Minibinder design against a Joostella YegP family protein

The target is a YegP family protein from Joostella, possibly a single domain of it.

Target sequence: MFKIFFNKKTNNFYFHLCNSDGKLIFISKNYSDKDDLDSDVNIIINNSIASYERKTTVDGKFYFIIKNNGGISIGKSGSYSSEAGMNNSINTIKNSIKKAIIKDLQ

Starting binder: EEEDEDEDEDEDEEGWDEAEQRLRFQFRAWNAERRADGRPPYPRRLFRKYLNRLNSLPEEDREDAVYDVLLELAAQ

Here is the predicted structure of the unmutated complex.
Amino acid sequence: MFKIFFNKKTNNFYFHLCNSDGKLIFISKNYSDKDDLDSDVNIIINNSIASYERKTTVDGKFYFIIKNNGGISIGKSGSYSSEAGMNNSINTIKNSIKKAIIKDLQ
Amino acid sequence: EEEDEDEDEDEDEEGWDEAEQRLRFQFRAWNAERRADGRPPYPRRLFRKYLNRLNSLPEEDREDAVYDVLLELAAQ
């Protein structure tokens, strides 16, 4: 599920991606243009053009970023204690998110 | 209502950078969700803890740090 936020103080949009249990999986960068946010959300939904890059934190935990088709990072995932847990979340996004519910939370 | 929505937001801490403003906004949004679910809000001391953490970092590091702070807050 994508949750879309608009911070009128900064005039920035951003989104969070949550699983079906409401657990936060991924948080996006800030967008000044809603159309750019909508484009990047669509890129994630159509996983054939999204690029997932696996990373390691300084303390040895795992996370991923998603890049759009222009090679620009869309945001950052939560930390995982194992590569398998991270890969499961990536697979969940790729396989389950096609009918994502979008909420505009102010 | 005591005041215009724009005046309320203008009276917020204008010295906060984009990361600090995102933390404040998200903290309020999650508390609204928790109220709708019948759960107690996050305490203000938790907001101040994370705000202070961001303030302790160079401005150039705060963008990435706010992701970690938000992910940590969501796990509470």

All structures and binding changes here are computed predictions, unconfirmed by measurement.

The first mutant, E33V+R39L+D68S, loses to the starting binder, our baseline, on predicted affinity. It has no reliable docked structure. Binder E33 (helix 2) and D68 (helix 4) normally form salt bridges with target K3 and K76, while loop residue R39 makes no lasting contact. Removing the acids may be the cost, but neither is tested alone.

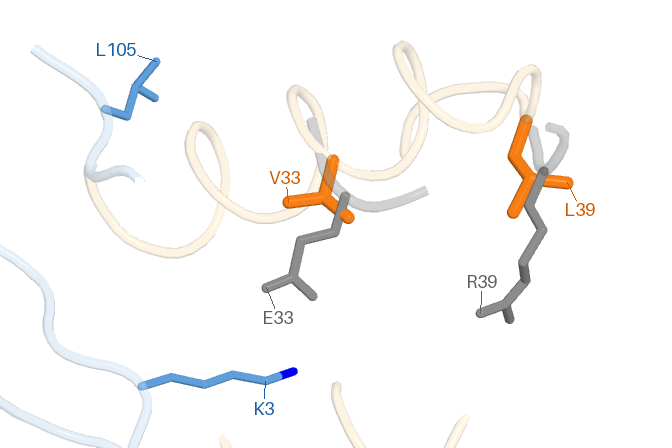
Binder E33V+R39L with target K3 and L105; close-ups show old side chains gray, new ones orange and target residues blue. The close-ups each come from a single predicted structure, whose polar contacts are dashed; the description keeps to bonds found in a majority of the models.

E18L+Q21Y+R22K is set against the baseline, and its predicted binding is far inferior. Its placement is uncertain. In the baseline, these helix 2 residues hydrogen-bond to target N12, N7, S28 and N30, so the mutant may disturb a polar network.

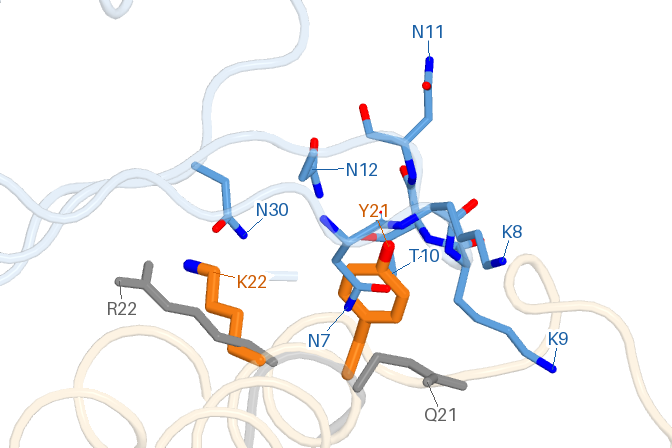
R22K and Q21Y, overlaid on the earlier pose, with target N7, T10, N12 and N30.

Modelling R22P+Y67S suggests much poorer binding. No dependable complex emerges. Proline could distort helix 2 and cannot replace arginine's hydrogen bonds, while serine lacks the ring that binder Y67 rests against target I27 and K76.

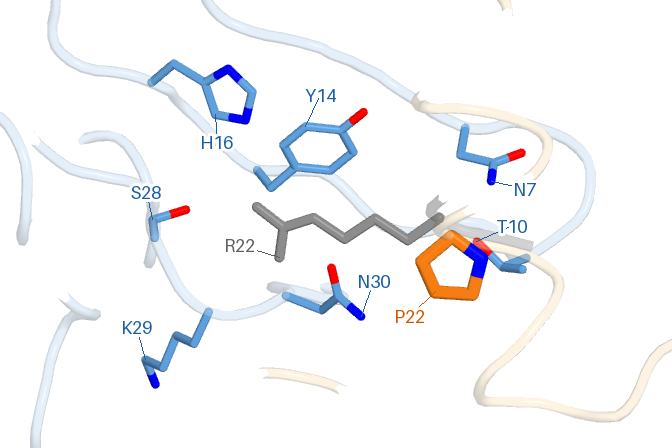
R22P, overlaid on the earlier pose, with target Y14, S28 and N30.

One would expect L71I to bind about as tightly as the baseline. On helix 4, isoleucine still meets target I27 and G78 but gives up L24 and S77. The smaller footprint carries no evident penalty, and the baseline keeps leucine.

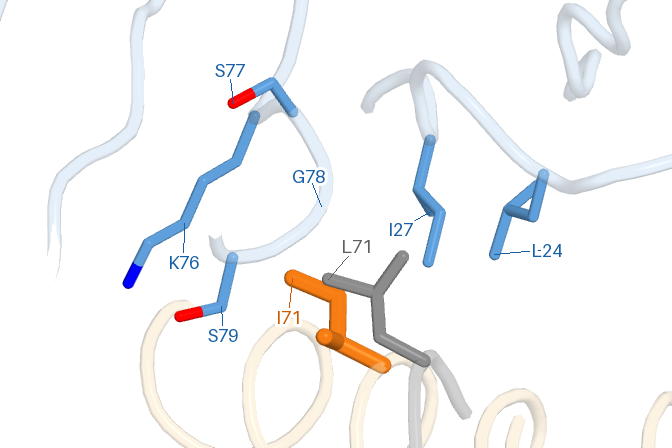
L71I with target L24, I27, S77 and G78.

Given E9Q+F25L+Q26L, the binder is predicted to bind far worse. The model cannot place it with confidence. Binder E9, in a loop, only grazes target K9, so helix 2 is the likelier cause. There the F25 ring lies against target F5, F6, N7 and Y14, and Q26 makes a hydrogen bond to Y14 that leucine cannot.

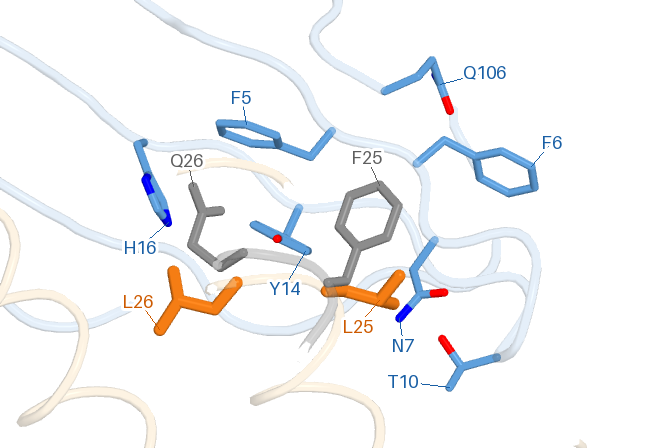
F25L+Q26L, overlaid on the earlier pose, with target F5, F6, N7 and Y14.

R24E+F25S+Q26Y loses heavily on predicted affinity. Its docking is unreliable. Binder R24 has no stable contact to lose, which points to the missing ring at 25 or the added bulk at 26.

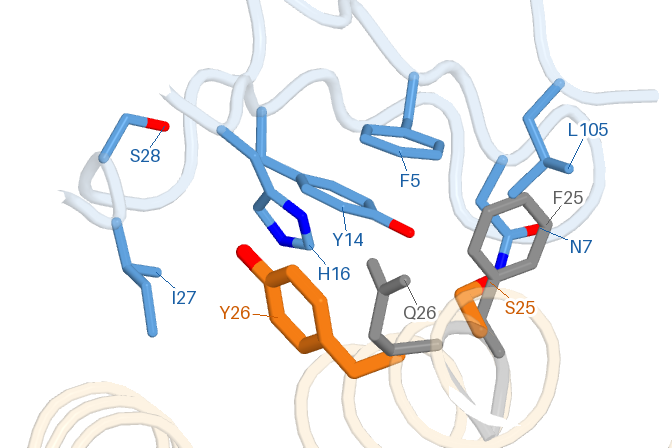
F25S+Q26Y with target F5, N7, Y14 and H16.

For R22F, computed binding is far inferior to the baseline. This single change leaves no credible binding mode. Binder R22 lies along target Y14 and hydrogen-bonds to the S28 backbone and to N30. Phenylalanine offers nonpolar surface but no donor, suggesting that these bonds matter.

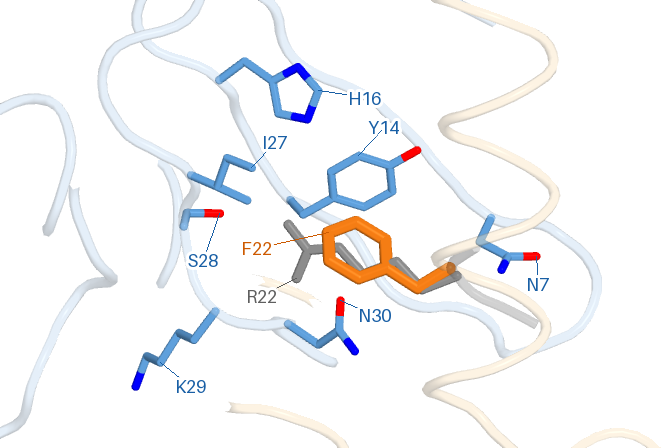
R22F with target Y14, S28 and N30.

Modelling N55R+L71F suggests better binding. Binder F71 keeps leucine's contacts with target L24, I27, S77 and G78 and extends to I25, F26 and K76. The broad ring plausibly covers this largely hydrophobic patch more fully. Position 55, in helix 3, stays off the interface, though its contribution is not isolated. Both changes enter the baseline.

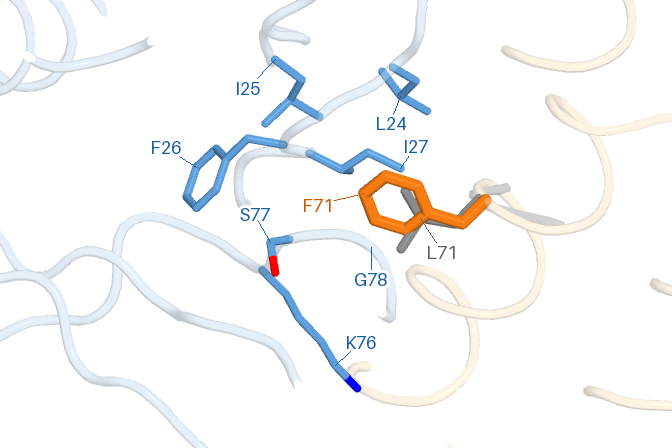
L71F with target L24, I25, F26, I27 and K76.

One would expect E9D+R22K to bind about as tightly as this new baseline. Lysine reproduces arginine's contacts with target Y14, S28 and N30, binder Q26 gains a hydrogen bond to target H16, and position 9 stays free. A long, positive donor seems sufficient at 22, which casts suspicion on E18L and Q21Y in the earlier triple mutant. Neither change is kept.

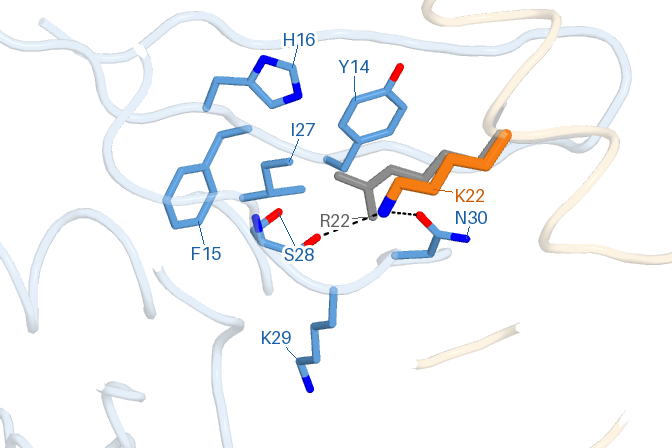
R22K with target Y14, S28 and N30.

Given Y67F, the binder is expected to bind much as before. The ring still meets target I27 and K76 and adds S28, while binder D64 settles against target K76. The hydroxyl appears dispensable, but the baseline retains tyrosine.

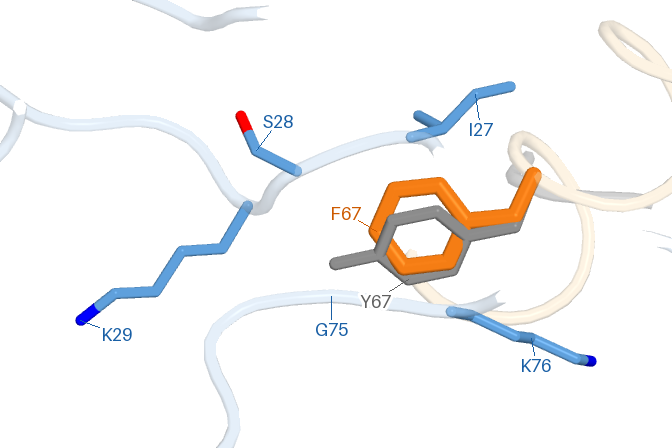
Y67F with target I27, S28 and K76.

R22Y+F25R+Q26N loses by a wide margin on predicted affinity. The complex is poorly defined. All three binder positions normally touch target Y14, and the mutant trades a cation for a ring, a ring for a cation, and an amide for a shorter one. Their effects cannot be separated.

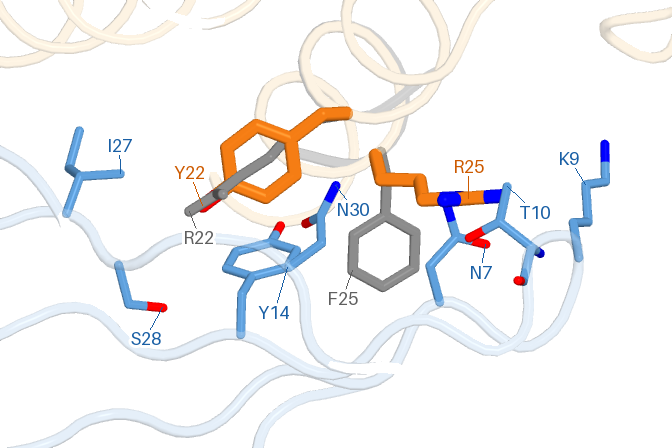
F25R and R22Y, overlaid on the earlier pose, with target N7, Y14, S28 and N30.

Set against the baseline, L70I is indistinguishable in predicted binding. Either isomer on helix 4 touches target I27, and binder Q26 again picks up target H16. This hydrophobic contact seems tolerant of shape, and leucine stays.

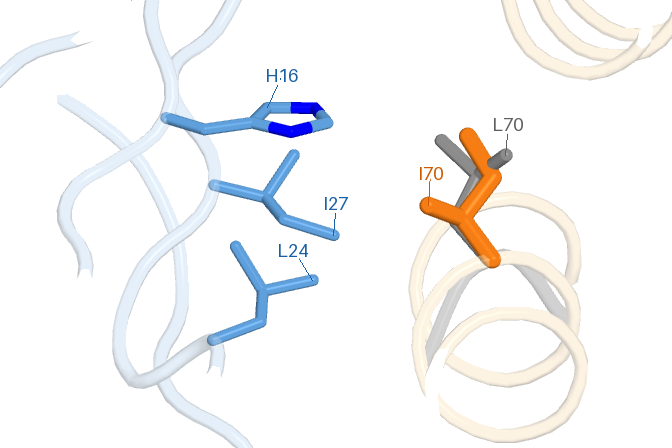
L70I with target H16, L24 and I27.

Modelling E13Q+R22F+A74M suggests much poorer binding. Binder F22 touches target I27 and N30 but lacks arginine's hydrogen bonds and its Y14 contact. Nearby, binder E18 loses its bonds to target N12 and N30, and Q21 leaves target T10. Loop position 13 gives up a faint contact with target K9. Small gains, including M74 on helix 4 reaching target H16, do not compensate. R22F is the likely cause, given its result alone.

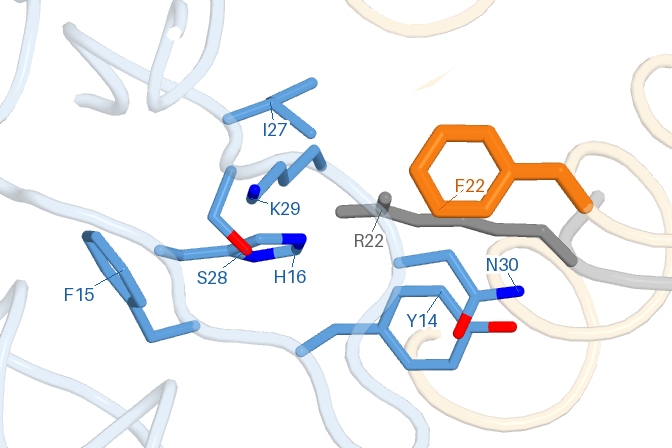
R22F with target Y14, I27, S28 and N30.

One would expect R24A to bind about as tightly as the baseline. It removes a positive charge that now sits near target K9, but any repulsion between these flexible side chains seems minor. Arginine remains.

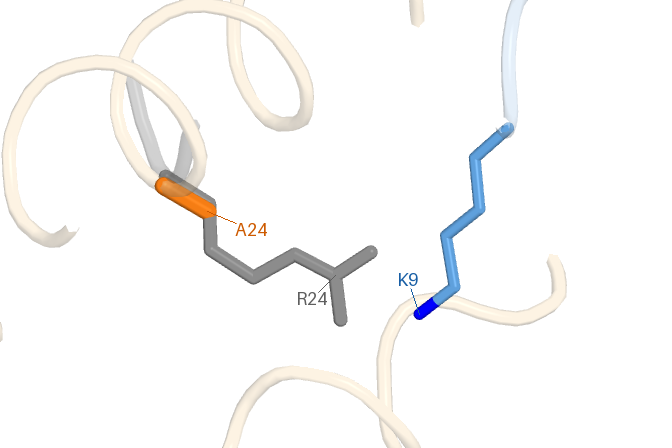
R24A with target K9.

Given F25K, the binder is predicted to bind worse. Lysine hydrogen-bonds to the target F6 backbone and still touches N7, but abandons F5, Y14 and Q106. Binder Q26 and A29 also lose nonpolar contact with target Y14 and F5, respectively. A new hydrogen bond apparently cannot replace the ring's coverage of this aromatic surface.

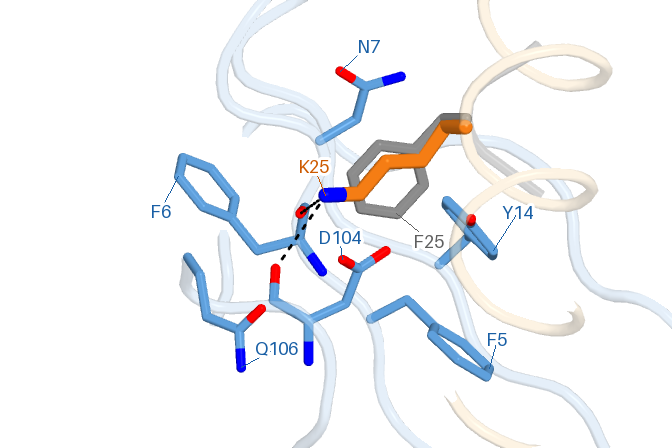
F25K with target F5, F6, N7, Y14 and Q106.

V66L wins on predicted affinity. Neither residue at this helix 4 position holds a contact with the target. Elsewhere, binder D64 gains contact with target K76 and E18 loses its bond to target N30. These shifts do not explain the gain, though better packing within the binder is possible. L66 joins the baseline.

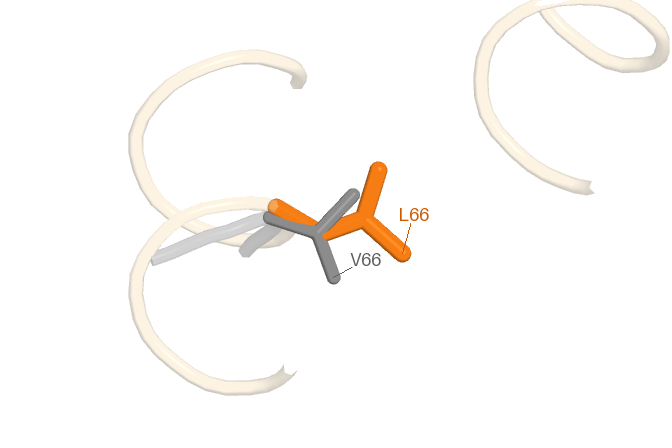
V66L, with no target residue close enough to draw.

E1Q+A29I+A32R is set against that baseline, and its predicted binding is superior. On helix 2, I29 rests against target F5, which alanine only brushed, and R32 grazes target Q106. Position 1 stays clear. Meanwhile, binder F25 leaves target F5, Q26 loses nonpolar contact with target Y14, and E33 loses its salt bridge to target K3. Hydrophobic coverage by I29 is a plausible reason for the gain, but no mutant isolates it. All three changes are kept.

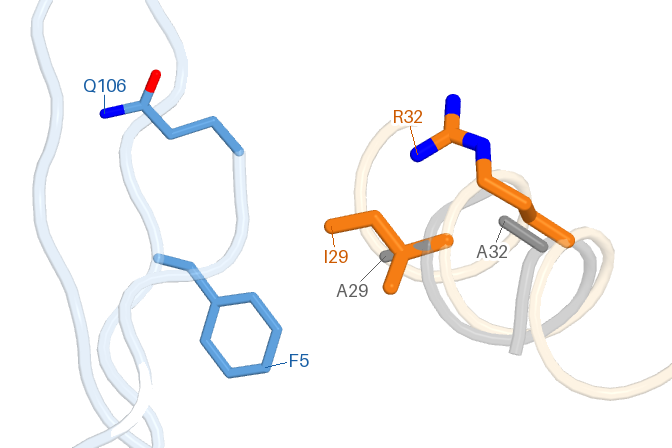
A29I+A32R with target F5 and Q106.

The best design therefore carries E1Q+A29I+A32R+N55R+V66L+L71F. It is predicted to bind far better than the start, with a confidently modelled interface.

Final binder: QEEDEDEDEDEDEEGWDEAEQRLRFQFRIWNRERRADGRPPYPRRLFRKYLNRLRSLPEEDREDALYDVLFELAAQ

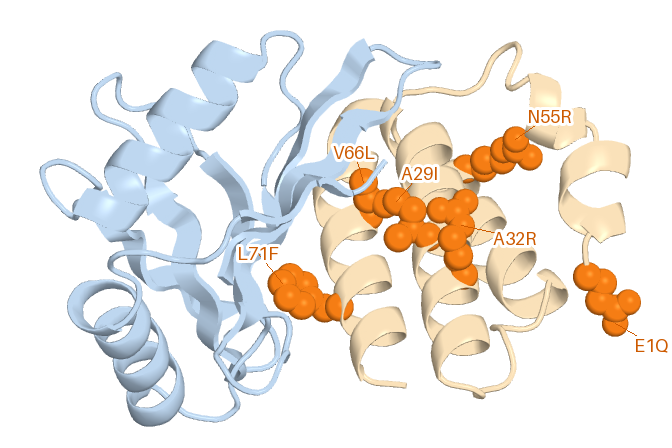
The final complex, with the target pale blue, the binder pale orange and side chains that differ from the start as orange spheres.

The predictions favor a binder that lays two helices across the target's strands. On helix 2, position 22 calls for a long, positive donor, arginine or lysine, to reach target S28 and N30. Position 25 favors phenylalanine against target F6, N7 and Y14. The best design also places glutamine at 26 to hydrogen-bond with target Y14, isoleucine at 29 on target F5, and tryptophan at 30 on target H16 and L24. Binder E18 and Q21 cover the polar edge. None of these five is tested alone.

On helix 4, the predictions favor hydrophobic side chains around target L24 and I27: probably phenylalanine at 71, tyrosine or phenylalanine at 67, and leucine or isoleucine at 70. Leucine at 66 appears to help indirectly. The acids at 64 and 68 pair with target K76 and seem worth keeping, whereas the salt bridge from 33 is absent in the best design.

The predictions argue most clearly against phenylalanine at 22 and lysine at 25. Every mutant that alters several of positions 18, 21, 22, 25 and 26 at once is also predicted to bind far worse.